Biochemist: The most distinctive residue at this site is a histidine beside an iron-sulfur cluster. The target is a bacterial (2Fe-2S)-binding protein, and in proteins of the Rieske type two histidines and two cysteines hold that cluster. The binder is an antibody Fv, numbered sequentially along each chain.

Target sequence: MFVAEKKLIHVTSTSDIPNTGFSFEVKNRKIALYMIKDKVYALDDRCTHMRIQMTKGFRNGDIIGCPVHGALFDIATGKVLQAPAYRDIPTFDVIVKNGEVYFDTDQIVDAPELKF

Starting binder, heavy and light chains: VH: EVKLHQSGAELVNPGASVKISCKAPGYTIRLSAIEWVKQRPGHGLEWIGEILPIFDFINYNEKFKDKATFTADTSSNTAYMQLSSLTSDDSAVYYCAKSGFNYWGQGTTVTVSS VL: DIELTQSPSSMYASLGERVTITCKASQDIDINLNWFQQKPGKSPKTLIYHADKLQDGVPSRFSGSGSGQDYSLIISSLEFEDMGIYYCLQNFGYTTTFGGGTKLELK

Predicted complex (target, then binder):
């Protein structure tokens, strides 16, 4: 059977994902990978408060923190947990096969990255 | 109920230090940044900085980095700001606030005498 | 630092009047703007957070609007208890900054 063409990319191995997150770029948008136990979660790598890289921030358990002003988010859901952020971080699907992480680039709708 | 309670007014000599406390019954300061703000009569409001204890994170306004020192004691659920080398310019009301600035302490008046 | 410019710096208004106070940021702050009221001798009271969200316990005559660099606080029908100084605050930039304030007095 023919499957609709997808733009899958290989990102990294699950063993190479740091505790503080693995950052990669697709269509000028930064995506962060985190491991919780044996599951991989993908989030936009930008805090919804300041759009600063979350992978340059902090982590305690399943909670990640913006490096400025203390916005907190849940890794598994992207849900905002604390002001000053009021919006959840966008999440993405990943495909994991034999410990290797793949990302469907069609999930990224074109939007220019805002610069600071 | 979220409330922020600050230590009482201080009258201090020039060159001395003062330590203001901010106790936050009703939520844990470990997970929420505490903000510090200065208000002088006629000078409006100035942000001094913030502390977020879960990460041992402190962010000072550059203007105050040599004036203010933040600490926190999560076991007593209390944040502290120490002001050093006091001058008349440091006479002000000082507020603590919860991250997001939706709850404010009652303020602590510091008066630097001559 | 991101500068906030409030207008007007002071104003007189009559009871029941619709009042508008503006706050202009020196750059896009993506609705990261709060409004608060301060009465003499009192701590600040937050009215609006995240540009247009009404804080619990604040009367519905208060509202906020705006995006990008331009924000407004609106009092739909002025009450006597609304006299005081109004401030905007942004916490989008590295350094949190405040507007210069707007003193609202009864005409």
């Amino acid at each position: 059977m023919f499957v609709a063409e997808k733009k899958l990319i290989h990102v990294t191995s699950t063993s190479d994902i740091p505790n503080t997150g693995f950052s990669f770029e697709v269509k000028n948008r930064k995506i962060a990978l985190y491991m919780i136990k044996d599951k991989v979660y993908a989030l936009d790598d930008r805090c919804t408060h300041m759009r600063i890289q979350m992978t340059k921030g902090f982590r305690n358990g399943d909670i990640i923190g913006c490096p400025v002003h203390g916005a907190l988010f849940d890794i598994a859901t992207g849900k905002v947990l604390q002001a000053p952020a009021y919006r959840d971080i966008p999440t993405f699907d990943v495909i994991v096969k034999n410990g290797e992480v793949y990302f469907d680039t069609d999930q990224i709708v074109d939007a220019p990255e805002l610069k600071f | 109920e979220v409330k922020l309670h600050q230590s009482g007014a201080e009258l201090v000599n020039p060159g001395a230090s003062v330590k203001i406390s901010c106790k936050a019954p009703g939520y844990t300061i470990r997970l929420s940044a505490i903000e510090w703000v200065k208000q002088r009569p006629g000078h409006g409001l100035e942000w001094i900085g913030e502390i977020l204890p879960i990460f041992d994170f402190i962010n000072y306004n550059e203007k105050f980095k040599d004036k203010a020192t933040f600490t926190a004691d999560t076991s007593s659920n209390t944040a502290y700001m120490q002001l050093s080398s006091l001058t008349s310019d440091d006479s002000a009301v000082y507020y603590c606030a919860k991250s997001g600035f939706n709850y404010w302490g009652q303020g602590t008046t510091v008066t630097v005498s001559s | 630092d991101i500068e906030l410019t409030q207008s007007p710096s002071s104003m007189y208004a009559s009871l029941g009047e619709r009042v508008t106070i503006t706050c202009k940021a020196s750059q896009d702050i993506d609705i990261n703007l709060n409004w608060f009221q301060q009465k003499p001798g009192k701590s600040p009271k937050t009215l609006i957070y995240h540009a247009d969200k009404l804080q619990d316990g604040v009367p519905s005559r208060f509202s906020g609007s705006g995006s990008g660099q331009d924000y407004s606080l609106i009092i739909s029908s002025l009450e006597f208890e609304d006299m005081g100084i109004y401030y905007c605050l942004q916490n989008f930039g590295y350094t949190t900054t405040f507007g210069g304030g707007t003193k609202l007095e009864l005409k």

Structural biologist: The histidine is the target's His69, with His49 nearby. In the starting model, heavy Glu50 hydrogen-bonds to His69, and light Asn91 reaches His49 through its backbone. Heavy Phe55 and Phe57 cover the target's Phe58, while light Asp30 forms salt bridges with Arg51 and Arg87. Nothing here is measured at the bench: structures and binding outcomes alike are computed predictions.

Biochemist: Take light His50, in CDR-L2, which rests against the target's Tyr86. Would H50R be a step backward in predicted binding?

Structural biologist: No, more like standing still in the predictions, so the incumbent remains the starting design. Arg50 still lies against Tyr86, and keeping that contact may be why little changes.

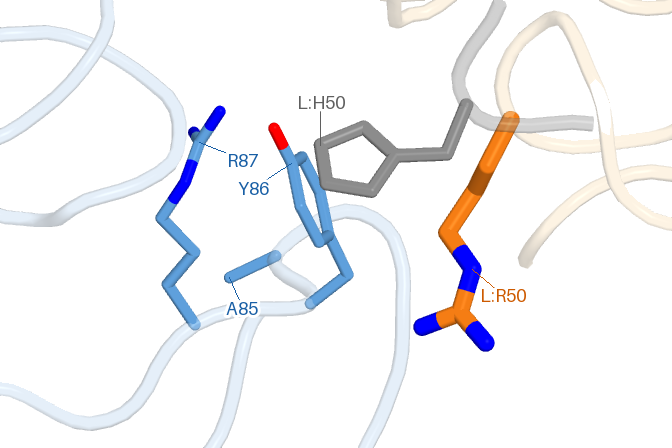
Light H50R beside the target's Ala85, Tyr86 and Arg87, with the old side chain gray, the new one orange and the target's residues blue. In every panel, a dashed line is a polar contact in that particular model; some don't hold up in repeat predictions, and the text doesn't count them.

Biochemist: Next is light Asn91, in CDR-L3. Claim: the N91Y variant is a better predicted binder than the incumbent. Agree or disagree?

Structural biologist: Agree, it is predicted to bind better, and Tyr91 is carried forward. The backbone hydrogen bond to His49 survives, and the new side chain also covers Pro84 and Tyr86. The likely reason is that an aromatic ring offers these neighbors more surface than asparagine does.

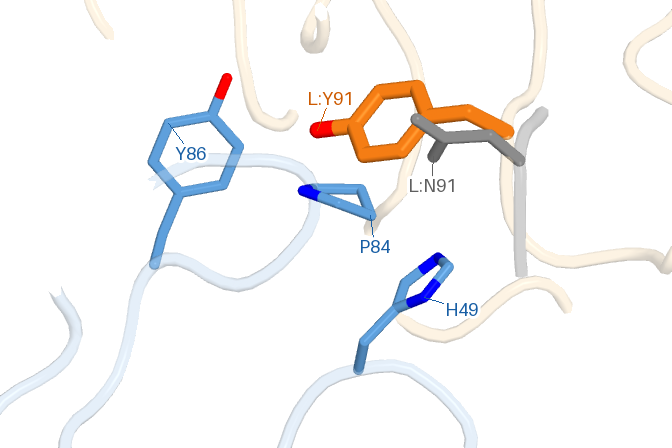
Light N91Y with the target's His49, Pro84 and Tyr86.

Biochemist: Three edits come together: heavy L31N in CDR-H1, heavy I54Y in CDR-H2 and light F92S in CDR-L3. Does predicted binding go down?

Structural biologist: Yes, it goes down in the predictions, and none of the three is kept. In the incumbent, Leu31 grazes Ile63, Leu72 and Gln82, Ile54 sits on Asn60, and Phe92 covers His49 and Met50. The variant's own placement can't be trusted, so the contacts neither explain the loss nor say which edit is to blame.

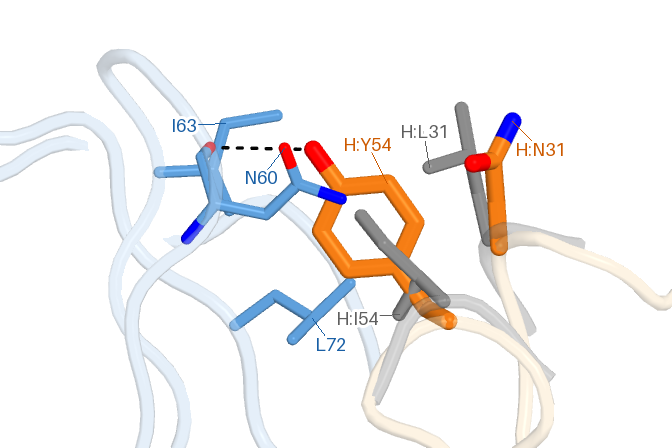
Heavy I54Y and L31N with the target's Asn60, Ile63 and Leu72.

Biochemist: Another trio: heavy F55N in CDR-H2, heavy G100P in CDR-H3 and light F92A in CDR-L3. Would it be a predicted step backward?

Structural biologist: No, a predicted step forward, and all three edits are carried forward. Phe55 gives up a broad patch around Phe58 and Leu72, while Asn55's side chain hydrogen-bonds to the backbone of Pro67. Pro100 now lies on Ala83 and Pro84, and Ala92 only brushes His49 and Met50. The whole binder also shifts: heavy Leu31 moves onto Phe58 and heavy Ala33 onto His69, while heavy Trp47 leaves His69. The gain belongs to the set, not to any one edit.

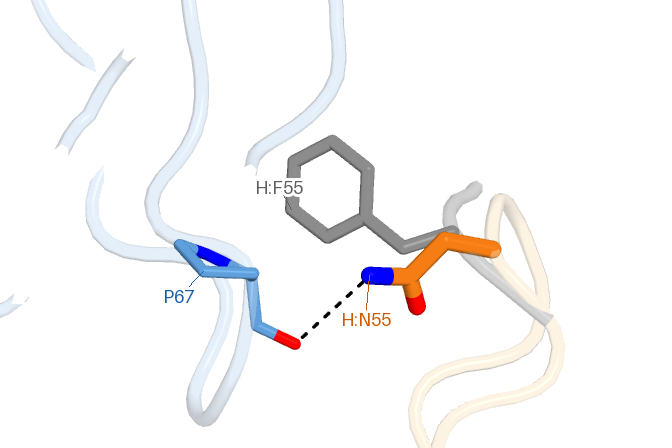
Heavy F55N near the target's Pro67, with the old binder laid onto the new pose.

Biochemist: Now heavy Leu52, in CDR-H2, which touches Pro67, Val68, His69 and Gly70. Claim: the L52F variant is a better predicted binder than the incumbent. Agree or disagree?

Structural biologist: Disagree; it is predicted to bind worse, so Leu52 stays. Phe52 keeps those contacts and adds Phe58, but Leu31 loses its place on Phe58 and Asn55 loses its hydrogen bond to Pro67. The larger ring may be displacing neighbors that matter more.

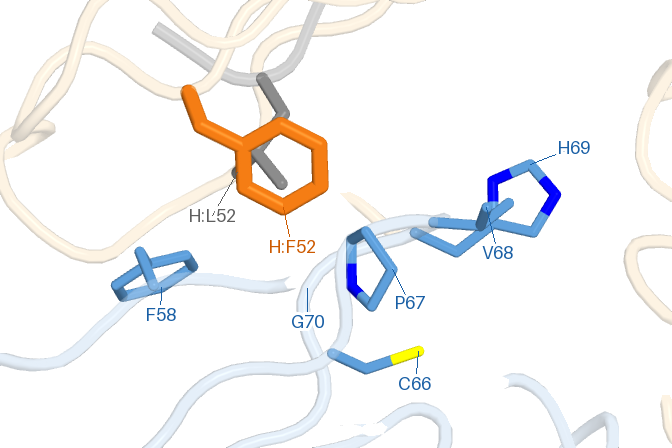
Heavy L52F with the target's Phe58, Cys66, Pro67, Val68, His69 and Gly70.

Biochemist: Heavy Ser32, in CDR-H1, lies at the edge of Gln82. After S32Y, does predicted binding go down?

Structural biologist: Yes, steeply, according to the predictions, and Ser32 stays. No reliable placement emerges for the variant, so there are no new contacts to read. Tyrosine's much greater bulk is a possible cause, no more than that.

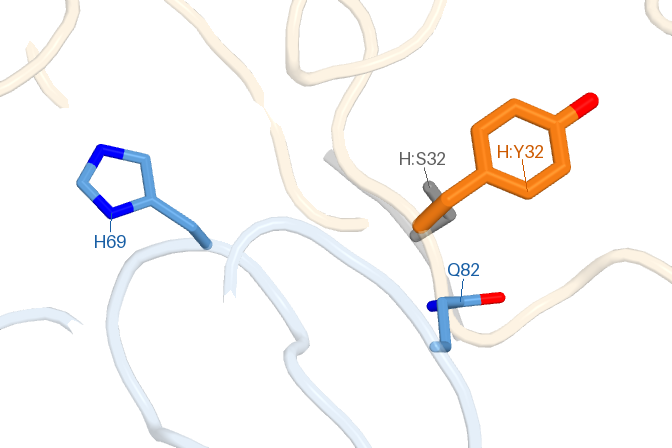
Heavy S32Y with the target's His69 and Gln82, the variant laid onto the earlier design's pose.

Biochemist: Light Y91N puts the starting residue back in CDR-L3. Would that be a predicted step backward?

Structural biologist: Yes, predicted binding worsens, and Tyr91 stays. Asn91 holds the backbone hydrogen bond to His49 but loses the side-chain contacts with His49, Pro84 and Tyr86. Since this edit stands alone, it supports the inference that the aromatic surface itself helps.

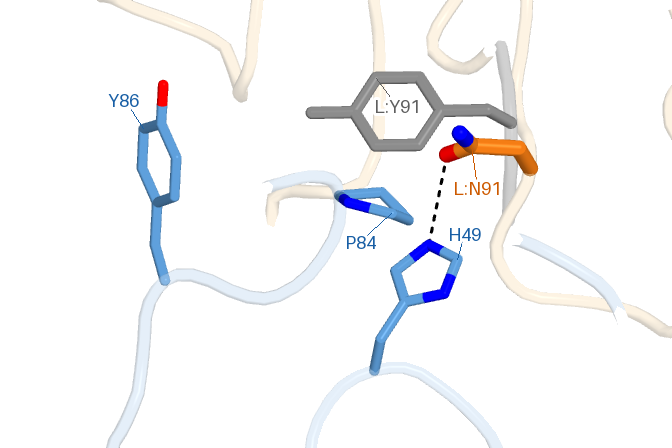
Light Y91N with the target's His49, Pro84 and Tyr86.

Biochemist: Heavy Phe57, in CDR-H2, sits against Val68. Claim: the F57L variant is a better predicted binder than the incumbent. Agree or disagree?

Structural biologist: Disagree; the predictions put it behind, and Phe57 stays. Leu57 touches the same Val68, so the listed contacts don't explain the drop. Lost ring surface is one possibility.

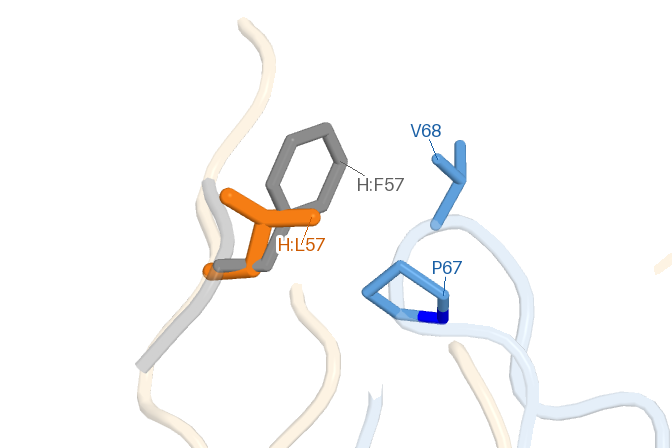
Heavy F57L with the target's Pro67 and Val68.

Biochemist: Light A92F restores the starting phenylalanine in CDR-L3. Does predicted binding go down?

Structural biologist: No, it stays level in the predictions, and the incumbent keeps Ala92. Phe92 regains a firm contact with Met50, where alanine has only a light one. That extra greasy contact seems to count for little here.

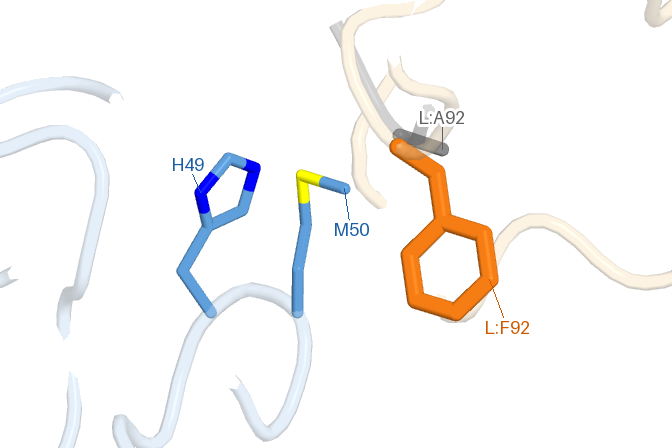
Light A92F with the target's His49 and Met50.

Biochemist: Two light-chain edits together: D30N in CDR-L1 and Y94H in CDR-L3. Would the pair be a predicted step backward?

Structural biologist: Yes, a large one by prediction, and both original residues stay. Asp30 forms a salt bridge with Arg87, and Tyr94 covers Met50, Ile52 and Val68. Asparagine carries no charge to pair with arginine, which may contribute, but the variant has no dependable pose and the two edits can't be separated.

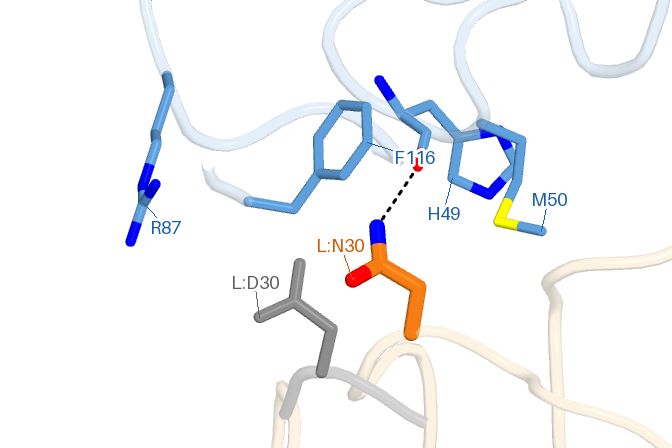
Light D30N with the target's His49, Met50, Arg87 and Phe116.

Biochemist: Heavy N55F returns CDR-H2 to its starting residue. Claim: this variant is a better predicted binder than the incumbent. Agree or disagree?

Structural biologist: Disagree; it is predicted to bind worse, and Asn55 stays. Phe55 recovers its wide patch on Phe58, Arg59, Asn60, Gly65 and Leu72. In exchange, the hydrogen bond to Pro67's backbone goes, as do Leu31's contact with Phe58 and Ala33's with His69. The polar side chain seems to suit the current pose better.

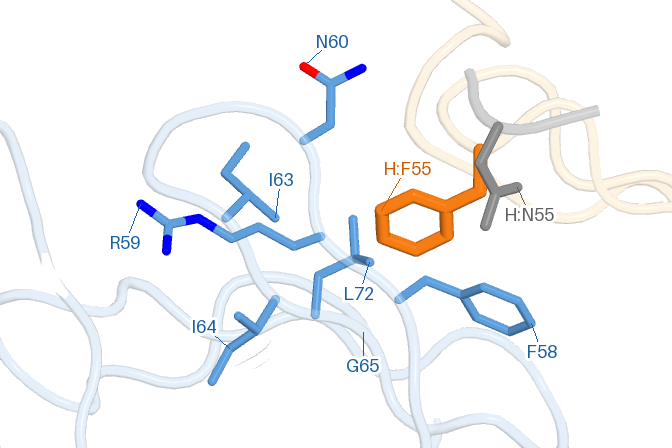
Heavy N55F with the target's Phe58, Arg59, Asn60, Ile63, Ile64, Gly65 and Leu72, the old binder laid onto the new pose.

Biochemist: Heavy Leu31, in CDR-H1, rests on Phe58 and hydrogen-bonds to Gln82 through its backbone. After L31S, does predicted binding go down?

Structural biologist: Yes, it goes down in the predictions, and Leu31 stays. Ser31 still meets Phe58, but the backbone hydrogen bond to Gln82 is gone. New contacts from heavy Glu50 to His69 and light Asp30 to Phe116 don't make up for it. Serine is also smaller and more polar, a likely poorer match for Phe58.

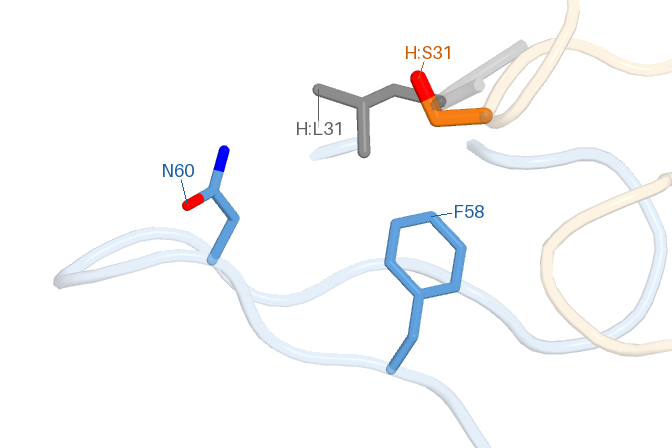
Heavy L31S with the target's Phe58 and Asn60.

Biochemist: Two positions along, heavy Ala33 touches His69. Would A33S be a predicted step backward?

Structural biologist: No, the prediction is a tie, and the incumbent keeps Ala33. Ser33 makes the same contact with His69, and the change in size is small, which fits a level result.

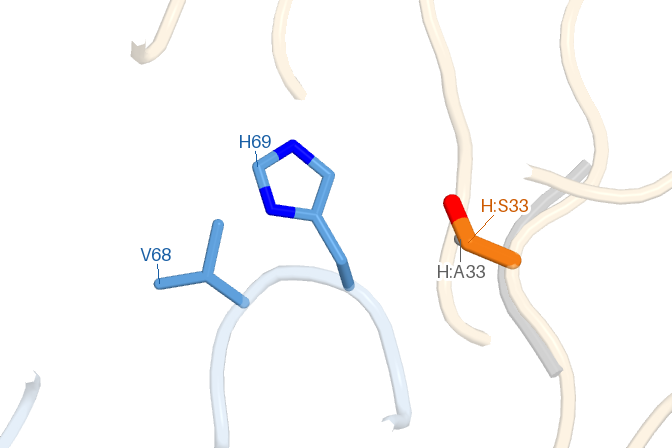
Heavy A33S with the target's Val68 and His69.

Biochemist: A pair across the chains: heavy K98T in CDR-H3 and light Y91A in CDR-L3. Claim: this variant is a better predicted binder than the incumbent. Agree or disagree?

Structural biologist: Disagree; it is predicted to be far worse, and neither edit is kept. Lys98 only skims Gln82, whereas Tyr91 covers His49, Pro84 and Tyr86. Losing that aromatic surface is a plausible part of the drop, but with no trustworthy pose the share of each edit stays open.

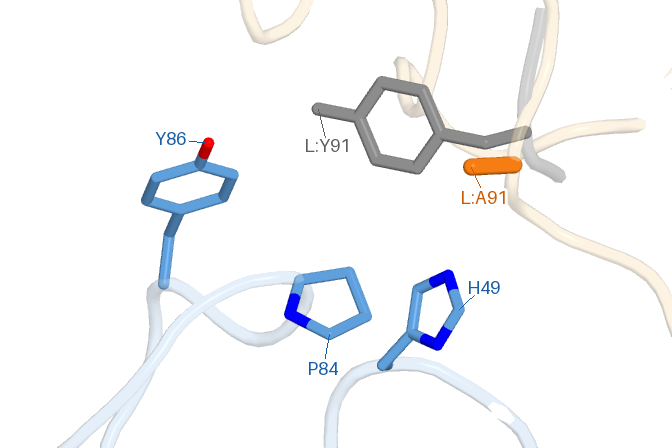
Light Y91A with the target's His49, Pro84 and Tyr86.

Biochemist: Back to heavy Asn55, whose side chain hydrogen-bonds to Pro67's backbone. After N55W, does predicted binding go down?

Structural biologist: Yes, by a wide margin in the predictions, and Asn55 stays. The model can't place the variant reliably, so its contacts say nothing. Tryptophan's bulk may be hard to fit here.

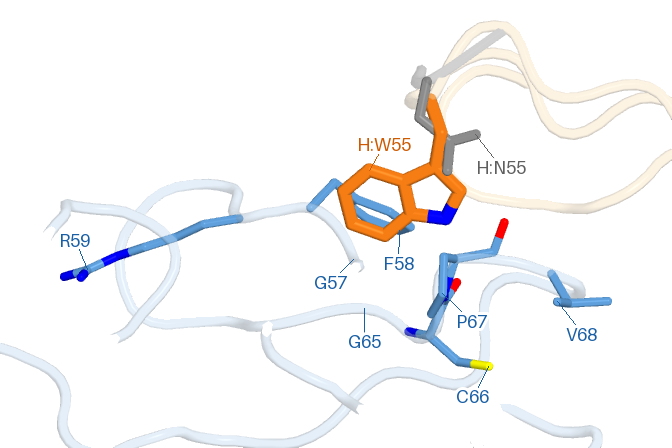
Heavy N55W with the target's Gly57, Phe58, Arg59, Gly65, Cys66, Pro67 and Val68, the variant laid onto the earlier design's pose.

Biochemist: Light Tyr49 is a framework residue lying against Tyr86. Would Y49V be a predicted step backward?

Structural biologist: No, predicted binding holds steady, and the incumbent keeps Tyr49. Val49 still reaches Tyr86, and light Lys53 now touches it too. An aromatic ring seems unnecessary at this spot.

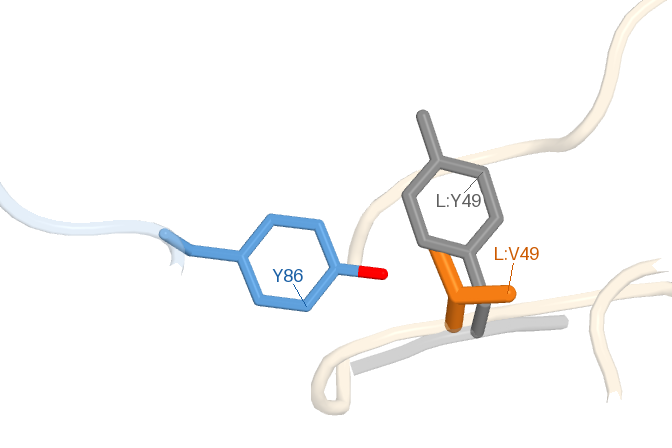
Light Y49V with the target's Tyr86.

Biochemist: Heavy Leu31 again, this time with L31Y. Claim: the variant is a better predicted binder than the incumbent. Agree or disagree?

Structural biologist: Agree, and by a large predicted margin; Tyr31 is carried forward. It keeps both the contact with Phe58 and the backbone hydrogen bond to Gln82, and heavy Glu50 now also lies against His69. A larger aromatic side chain plausibly suits Phe58, though these modest contact changes don't fully explain so big a gain.

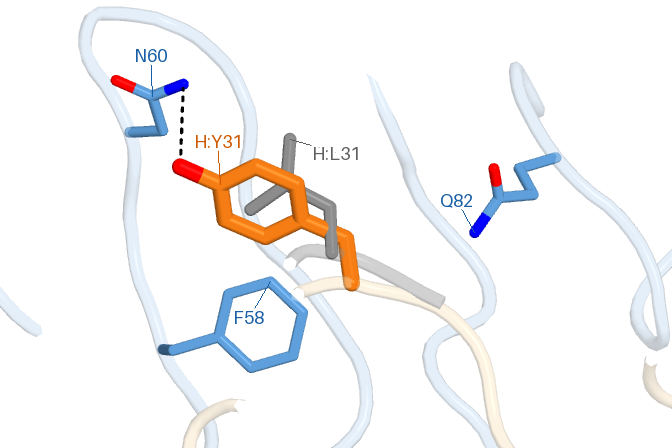
Heavy L31Y with the target's Phe58, Asn60 and Gln82.

Biochemist: Two acids are exchanged for each other: heavy E50D in CDR-H2 and light D30E in CDR-L1. Does predicted binding go down?

Structural biologist: No, it goes up instead in the predictions, and both edits are carried forward. Asp50 keeps the hydrogen bond to His69 but gives up the side-chain packing there. Glu30, longer by one carbon, pairs with Arg51 where Asp30 pairs with Arg87. Negative charge is preserved at both positions, and the gain can't be divided between them.

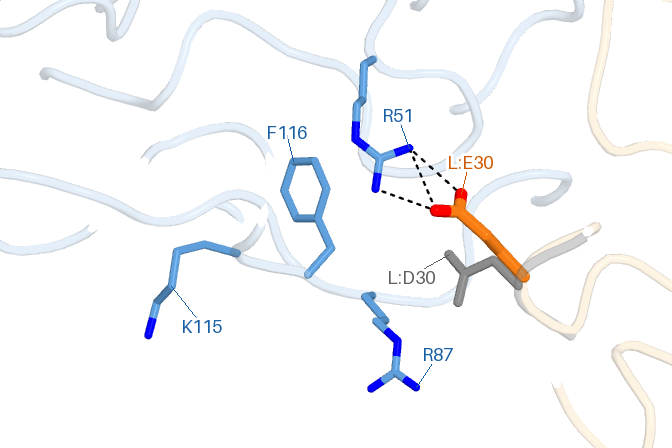
Light D30E with the target's Arg51, Arg87, Lys115 and Phe116.

Biochemist: That was the last variant. Which design is the overall best?

Structural biologist: The one just described, predicted to bind far better than the start. It carries heavy L31Y, E50D, F55N and G100P, with light D30E, N91Y and F92A.

Final binder, heavy and light chains: VH: EVKLHQSGAELVNPGASVKISCKAPGYTIRYSAIEWVKQRPGHGLEWIGDILPINDFINYNEKFKDKATFTADTSSNTAYMQLSSLTSDDSAVYYCAKSPFNYWGQGTTVTVSS VL: DIELTQSPSSMYASLGERVTITCKASQDIEINLNWFQQKPGKSPKTLIYHADKLQDGVPSRFSGSGSGQDYSLIISSLEFEDMGIYYCLQYAGYTTTFGGGTKLELK

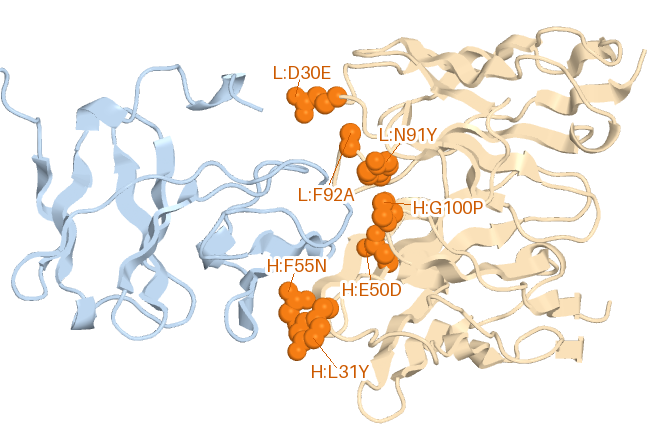
The whole final complex, with the target pale blue, the binder pale orange and the side chains that differ from the start as orange spheres.

Biochemist: What does this target want from a binder?

Structural biologist: On the heavy chain, the predictions favor a large aromatic at 31, over Phe58: tyrosine does far better than leucine, and serine does worse. Position 55 favors a small polar side chain that can reach Pro67's backbone; phenylalanine and tryptophan both lose there. Leucine beats phenylalanine at 52, phenylalanine beats leucine at 57, and tyrosine at 32 is best avoided.

On the light chain, tyrosine at 91 is favored beside His49, Pro84 and Tyr86, and asparagine is worse. Acids suit heavy 50, facing His69, and light 30, facing Arg51 and Arg87. Which acid is better at each is unsettled, because those edits came as a pair. Removing the charge at light 30 looks risky, though it was tried only alongside Y94H.

The tested swaps at light 49, 50 and 92 and heavy 33 change little, so those positions leave room for other needs. Proline at heavy 100 belongs to a winning set, but its own share is unknown. Above all, the predictions warn against adding bulk just to gain contacts: at heavy 52 and 55, a bigger ring touches more of the target and still loses.